The target is nucleoid-associated protein Ark11_0592 from Ichthyocystis.

Target sequence: MKGQLAVLMEQAQQMQENLKNMQDELGSVEVSGEAGEGLVKVVMTCRYTMKSIRIKKRALVDVDVLESLILSAYHDAFKKIEKAVQEKMGALTAGVQLPTDVFKMSL

Starting nanobody, numbered sequentially along the chain: QVQLQESGGGLVQAGGSLRLSCKASGISASIDLLTWYRQAPGKERELVALIIKKGKVKTVDSVKGRFTISRDNVQNTVYLEMNNLKPEDTAVYYCNADDHERGQYYWGQGTQVTVSS

A model of the two together, with the target as the first chain:
């Protein structure tokens, strides 16, 4: 009984470290989203941090049009992040079964 | 399921006109940005014109004054009126629709426009 508790605690500590390492890795992975064939381009990390935005002068015709292009570029990047996160989460859990709430809280 | 259906392409002589349509089916009236692109053989795809939900537009300089983009919000259809067509307008024309509320975007299959000299 005590040996089973110690093994479970060690497995929990290892999974917590793996989650932290995964989060750190995702912070280094960048995606780019764009709209209007490059009129607006955003670069984001897979921790959802926006690092840069580039707007071509041709996109500066109307503020409502520009805002729409920015939203579209952001959504394009967001979809790429979601895919990368989903792939990383699948790799982390491949050999270990964890409560779903733990993963939701870590992300 | 959302689908974009382009129509109105074809063969036309230089100086002629065509009207392209792009109908979005399976979508409520939530499409925020509708864009026409074109791609000529051996060239990169380029922006032609766009229109947002509020009706404001951008048209690229190379077709300004010849092409007009408009939309029918009731029919969820965007139009590209192409006048005074030139051989350099020959391309496959693609429609793209972006739904900001759902965070989804869609591409049509393209329609061929060929302008003979």

Every structure and binding outcome here comes from prediction, not measurement.

## Mutant 1

What does S30I+I52T do to the starting nanobody?

Predicted affinity increases, and this becomes the current lead. In CDR2, T52 keeps isoleucine's contacts with target D64 and V65 and adds a hydrogen bond to D64. Binder L50 now meets target V65, while K54 loses its salt bridge and Y37 leaves target G36. Position 30 in CDR1 makes no lasting contact, so threonine's hydroxyl is the likelier, though unproven, cause.

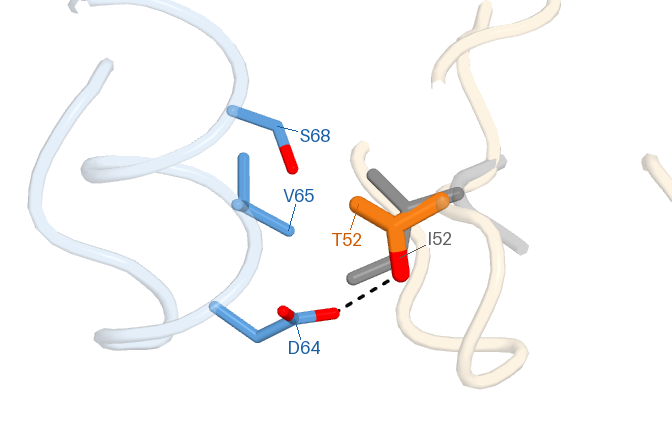
I52T beside target D64, V65 and S68, with the old side chain gray, the new one orange and target residues blue. Only one of the repeated predictions is pictured each time, with dashes for its possible hydrogen bonds; the text counts only contacts that most of the models share.

## Mutant 2

How does K54H+K56R+Q104Y compare with the current lead?

Computed binding goes down. In CDR2, H54 gains a hydrogen bond to target D64, and R56 a salt bridge to D62. In CDR3, however, Y104 gives up glutamine's hydrogen bond to target K79, and framework R45 loses its salt bridge to target E37. These losses may outweigh the gains.

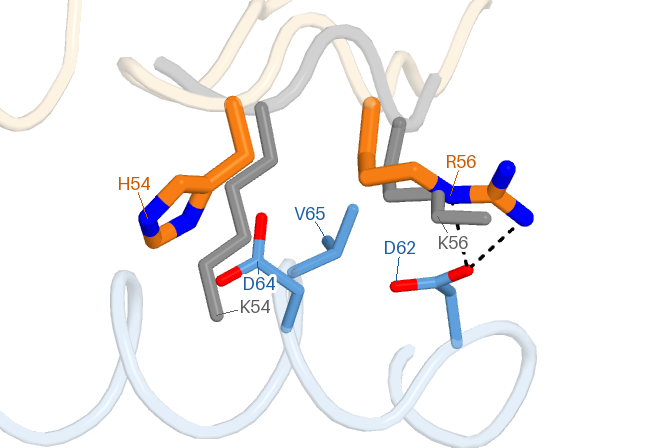
K54H and K56R near target D62, D64 and V65.

## Mutant 3

What is the effect of K56V+Q104S?

The pair is predicted to be deleterious. V56 stays against target D62 but trades D64 for V65, removing a positive charge beside an acidic patch. The shorter S104 no longer reaches target K79. Either loss could matter.

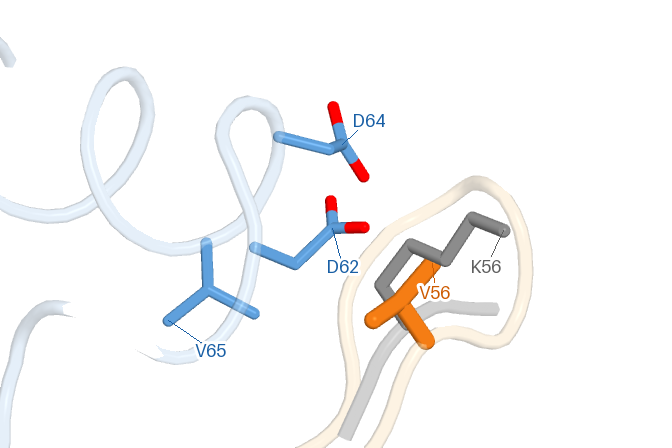
K56V beside target D62, D64 and V65.

## Mutant 4

How does the complex respond to K58E+D98S+G103Q?

Predicted affinity decreases. In CDR2, binder K58 lies against target L39, R58 and V61 and bonds to the arginine's backbone, whereas E58 retains only V61. In CDR3, S98 still bonds to target S72 and Q103 rests on H75, so the lost contacts at position 58 are a plausible cause.

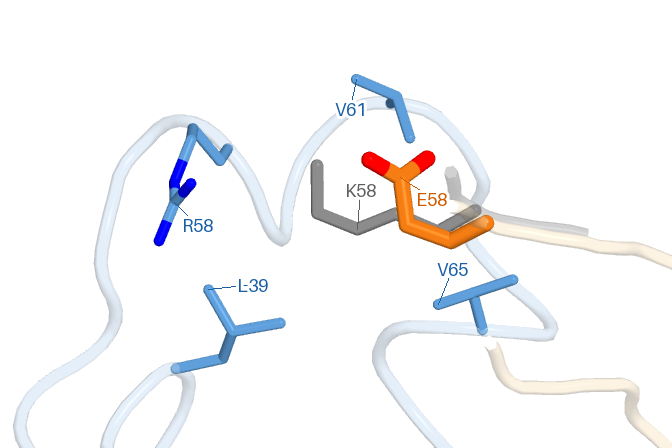
Binder K58E among target L39, R58, V61 and V65.

## Mutant 5

What happens with T52N+Y105L?

It is predicted to destabilize the complex greatly. In the current lead, T52 hydrogen-bonds to target D64, while Y105 in CDR3 bonds to target D76 and lies against K79. The mutant cannot be placed reliably, so its contacts offer no explanation.

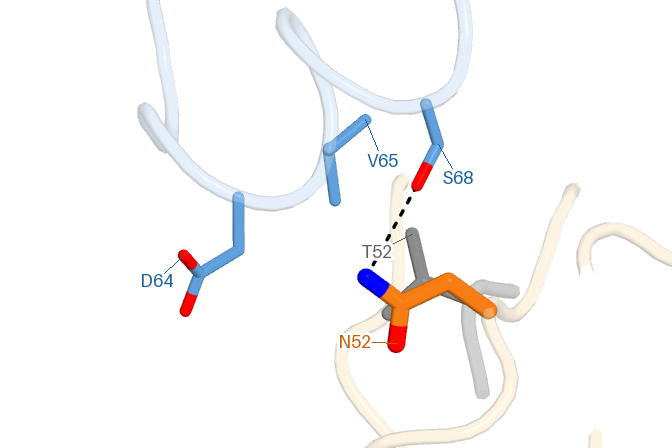
T52N with target D64, V65 and S68.

## Mutant 6

How does L33F+D98T fare?

Computed binding goes down sharply, and no dependable binding arrangement emerges. L33 in CDR1 normally touches target S68, and D98 hydrogen-bonds to target S72. A bulky ring or a branched threonine might fit poorly against this helix, but that is conjecture.

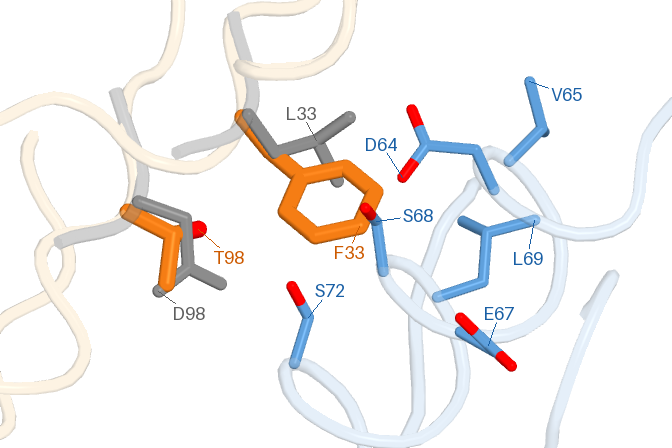
L33F+D98T laid onto the earlier design's pose, with target D64, V65, E67, S68, L69 and S72.

## Mutant 7

What follows from H100S+Y105K, both in CDR3?

Predicted affinity decreases steeply. H100 contacts target S68, L71 and H75 and hydrogen-bonds to S72 and the S68 backbone; the small serine keeps only H75. K105 exchanges tyrosine's bond to target D76 for one to S72 and leaves K79. Removing both rings probably leaves the helix poorly covered.

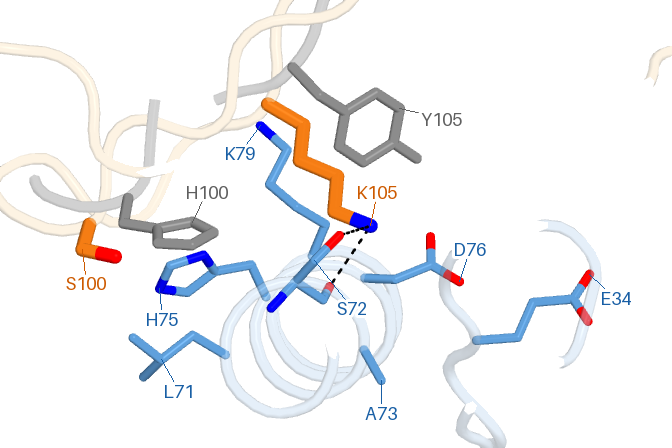
H100S+Y105K near target L71, S72, H75, D76 and K79.

## Mutant 8

What is predicted for T52I+V57I+D98F?

The combination is predicted to be strongly deleterious. I52 cannot hydrogen-bond to target D64, and I57 in CDR2 stays peripheral. F98 spreads over target L71, S72 and H75, but the hydrogen bonds from both D98 and H100 disappear. Extra nonpolar contact and new CDR2 salt bridges apparently cannot replace that polar network.

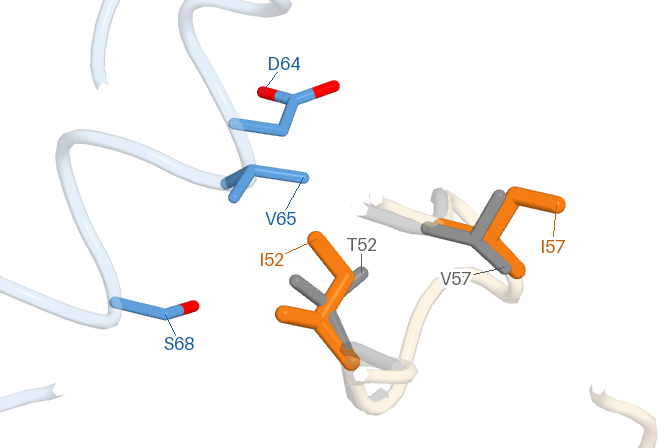
T52I and V57I with target D64, V65 and S68.

## Mutant 9

What does swapping two CDR3 residues, D98H+H100D, do?

Computed binding goes down a long way. The nanobody sits differently, with H98 bonding to target S68 and S72, and D100 bonding to S68 without histidine's contacts to S72 and H75. The placement of these polar groups seems to matter as well as their presence.

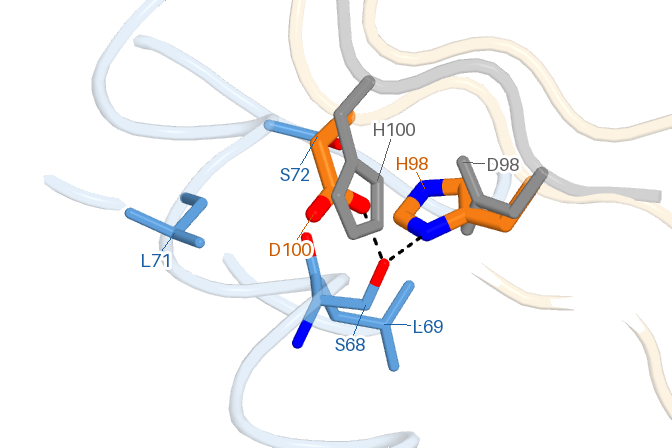
D98H+H100D by target S68, L69, L71 and S72, with the old binder laid onto the new pose.

## Mutant 10

How does V57I+G103L+Q104E compare?

It is predicted to stabilize the complex and becomes the current lead. Where glycine only grazes the surface, L103 lays a hydrophobic side chain against target H75 and F78. E104 turns a hydrogen bond with target K79 into a salt bridge. I57 remains marginal, so the CDR3 pair probably supplies the gain.

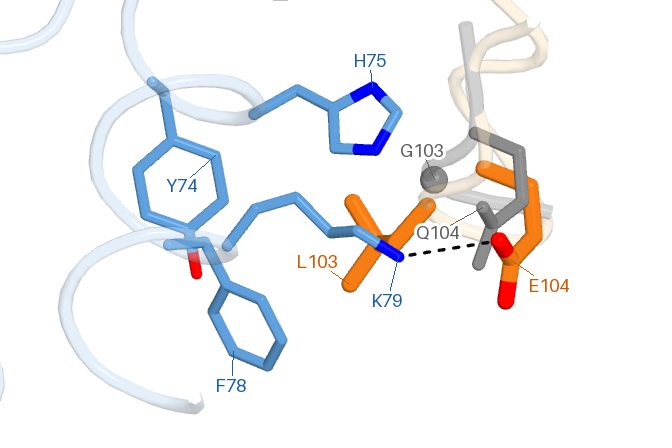
G103L and Q104E beside target Y74, H75, F78 and K79.

## Mutant 11

What does D98V+L103M do to this new lead?

Predicted affinity decreases. Nonpolar V98 loses aspartate's hydrogen bonds to target S72 and H75. M103 preserves leucine's contacts and also reaches target Y74, which points to position 98 as the likelier cause.

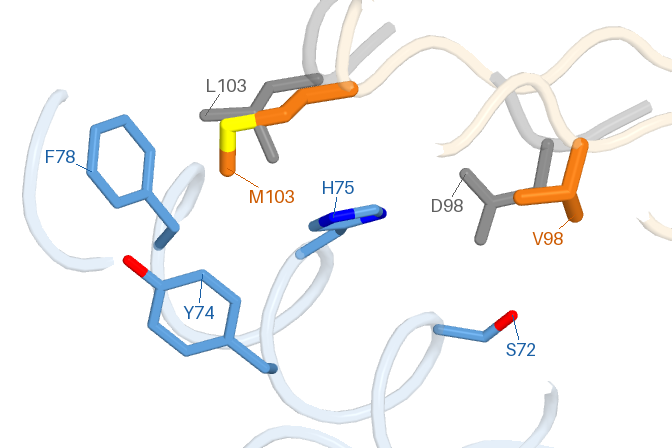
D98V+L103M with target S72, Y74, H75 and F78.

## Mutant 12

What is the effect of K56T+L103N+Y105F?

It is predicted to destabilize the complex. T56 gains a hydrogen bond to target D64, F105 keeps tyrosine's contacts, and N103 still meets target H75 and F78, although binder K58 loses its packing against target R58. The contacts explain little, but a polar amide may suit the target's aromatic patch less well than leucine.

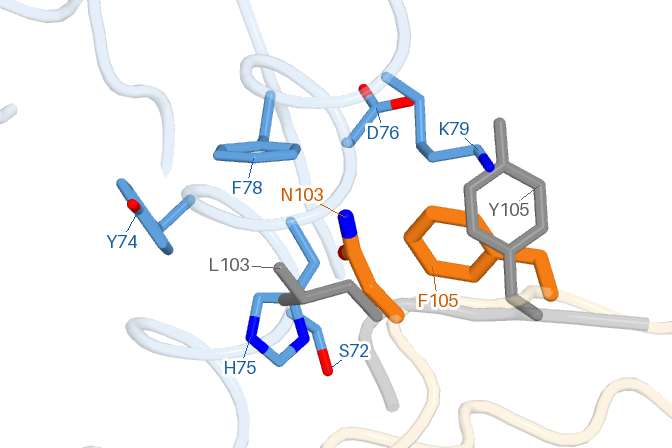
L103N and Y105F near target H75, D76, F78 and K79.

## Mutant 13

How does L103A+E104G fare?

Computed binding goes down markedly. Alanine is too short to reach target F78, and glycine forfeits the salt bridge to target K79. Binder H100 also loses its bond to target S72. This supports the inference that positions 103 and 104 together help secure CDR3.

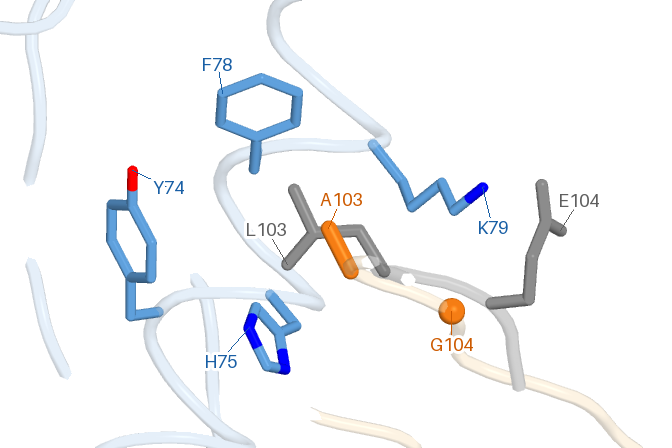
L103A+E104G beside target Y74, H75, F78 and K79.

## Mutant 14

What happens with D98N+H100Y+E104L?

The set is predicted to be highly deleterious. It replaces side chains that bond to target S72 and H75 and removes the charge paired with target K79. The modelled placement is too uncertain to show new contacts or single out a cause.

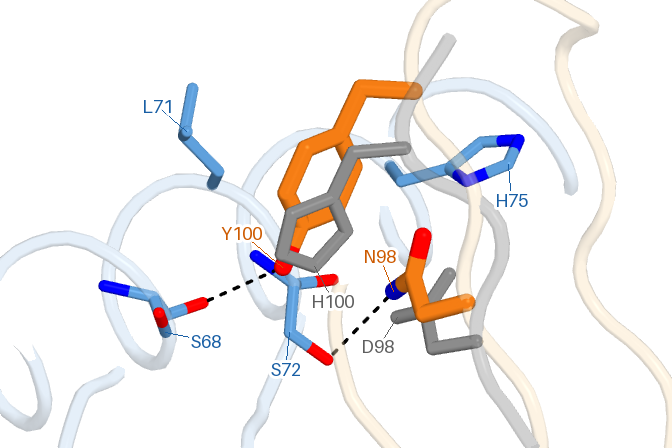
D98N and H100Y with target S68, L71, S72 and H75.

## Mutant 15

How does the complex respond to S28T+K58L?

Computed binding goes up, making this the current lead. Binder L58 gives up lysine's contacts with target R58 but nestles among L39, V61 and now V65. Position 28 in CDR1 stays off the interface, so matching this hydrophobic patch with leucine is the probable benefit.

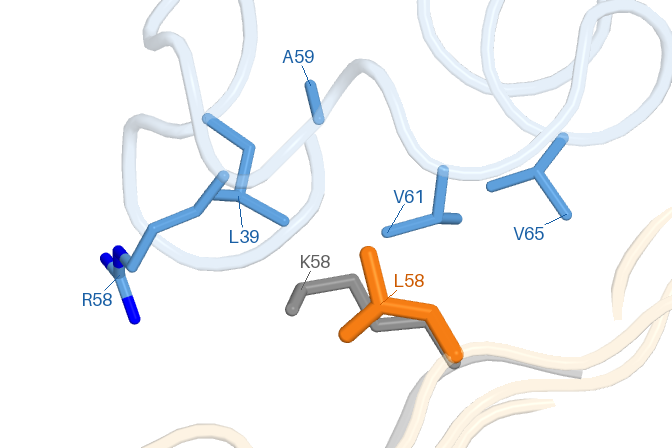
Binder K58L among target L39, R58, A59, V61 and V65.

## Mutant 16

What is predicted for L58M+H100K?

Predicted affinity decreases. Binder M58 trades target V65 for R58. The flexible K100 only brushes target L71 and H75, losing histidine's bond to S72 and contact with S68. Both substitutions could contribute.

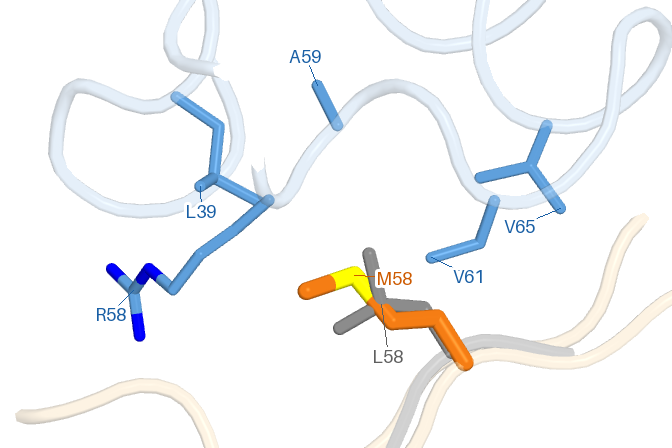
Binder L58M among target L39, R58, A59, V61 and V65.

## Mutant 17

What does T52I+K56D+Y105R do?

It is predicted to be neutral, and the current lead stays. I52 loses the hydrogen bond to target D64, and D56 puts a negative charge near target D62 and D64. Meanwhile R105 forms a salt bridge with target D76 and bonds to the E34 backbone. Gains in CDR3 may offset costs in CDR2.

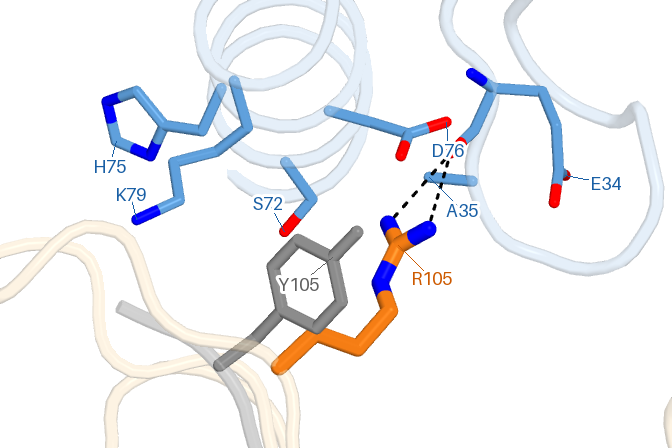
Y105R near target E34, H75, D76 and K79.

## Mutant 18

How does I30V+L103M compare?

Computed binding is essentially unchanged, so neither substitution is kept. Position 30 remains out of steady contact. M103 reproduces leucine's packing against target H75 and F78 and its backbone bonds to H75 and K79, suggesting that either hydrophobic side chain serves.

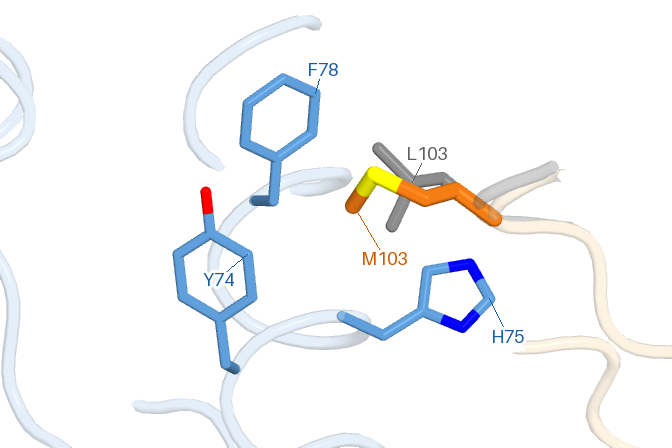
L103M beside target Y74, H75 and F78.

## Mutant 19

What follows from T52H+D99N+L103H?

The mutant is predicted to be deleterious. H52 bonds to target S68 instead of D64, and position 99 in CDR3 loses only a glancing contact. H103 loses target F78 and leucine's backbone bonds, while neighboring E104 loses its salt bridge to target K79. A loosened CDR3 may account for the decline.

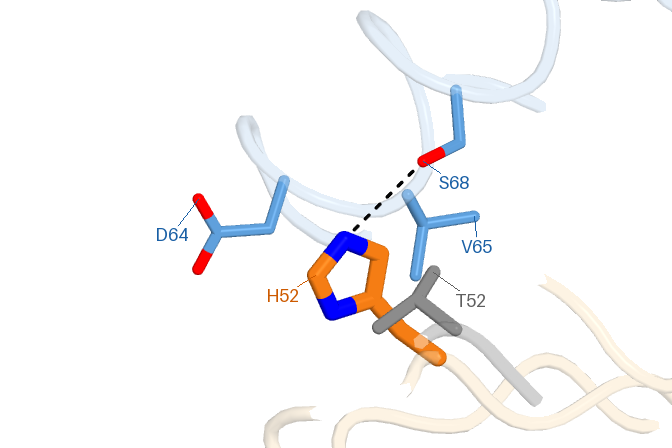
T52H beside target D64, V65 and S68.

## The final design

Mutant 15 is the best overall, carrying S28T+S30I+I52T+V57I+K58L+G103L+Q104E. Its predicted binding is far better than that of the starting nanobody, with moderate confidence in the modelled interface.

Final sequence: QVQLQESGGGLVQAGGSLRLSCKASGITAIIDLLTWYRQAPGKERELVALITKKGKILTVDSVKGRFTISRDNVQNTVYLEMNNLKPEDTAVYYCNADDHERLEYYWGQGTQVTVSS

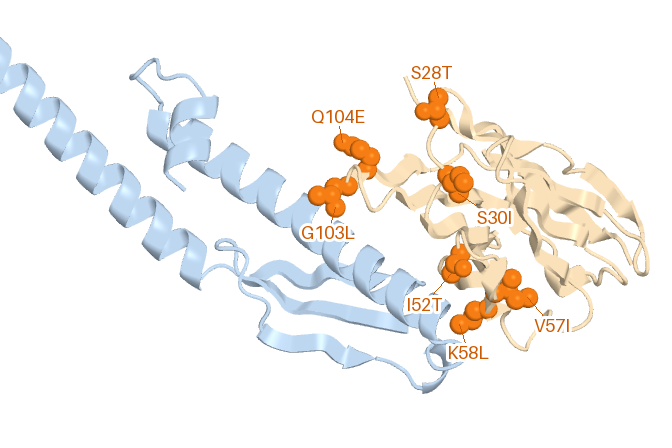
The final complex, with the target pale blue, the binder pale orange and side chains that differ from the start as orange spheres.

## What this target wants

Because every mutant combines substitutions, preferences at single positions are inferences. In CDR2, the predictions favor leucine at 58 against target L39, V61 and V65, and threonine at 52 bonding to target D64. Lysines remain at 54 and 56, beside the target's acidic patch.

In CDR3, they favor polar D98 and H100 around target S72, leucine or methionine at 103 against target H75 and F78, and glutamate at 104 opposite target K79. Tyrosine serves at 105, where arginine paired with target D76 may be an alternative.

The predictions argue against small or polar side chains at 103, against giving up the interaction between 104 and target K79, and above all against replacing D98 or H100: every mutant that alters either has lower computed binding.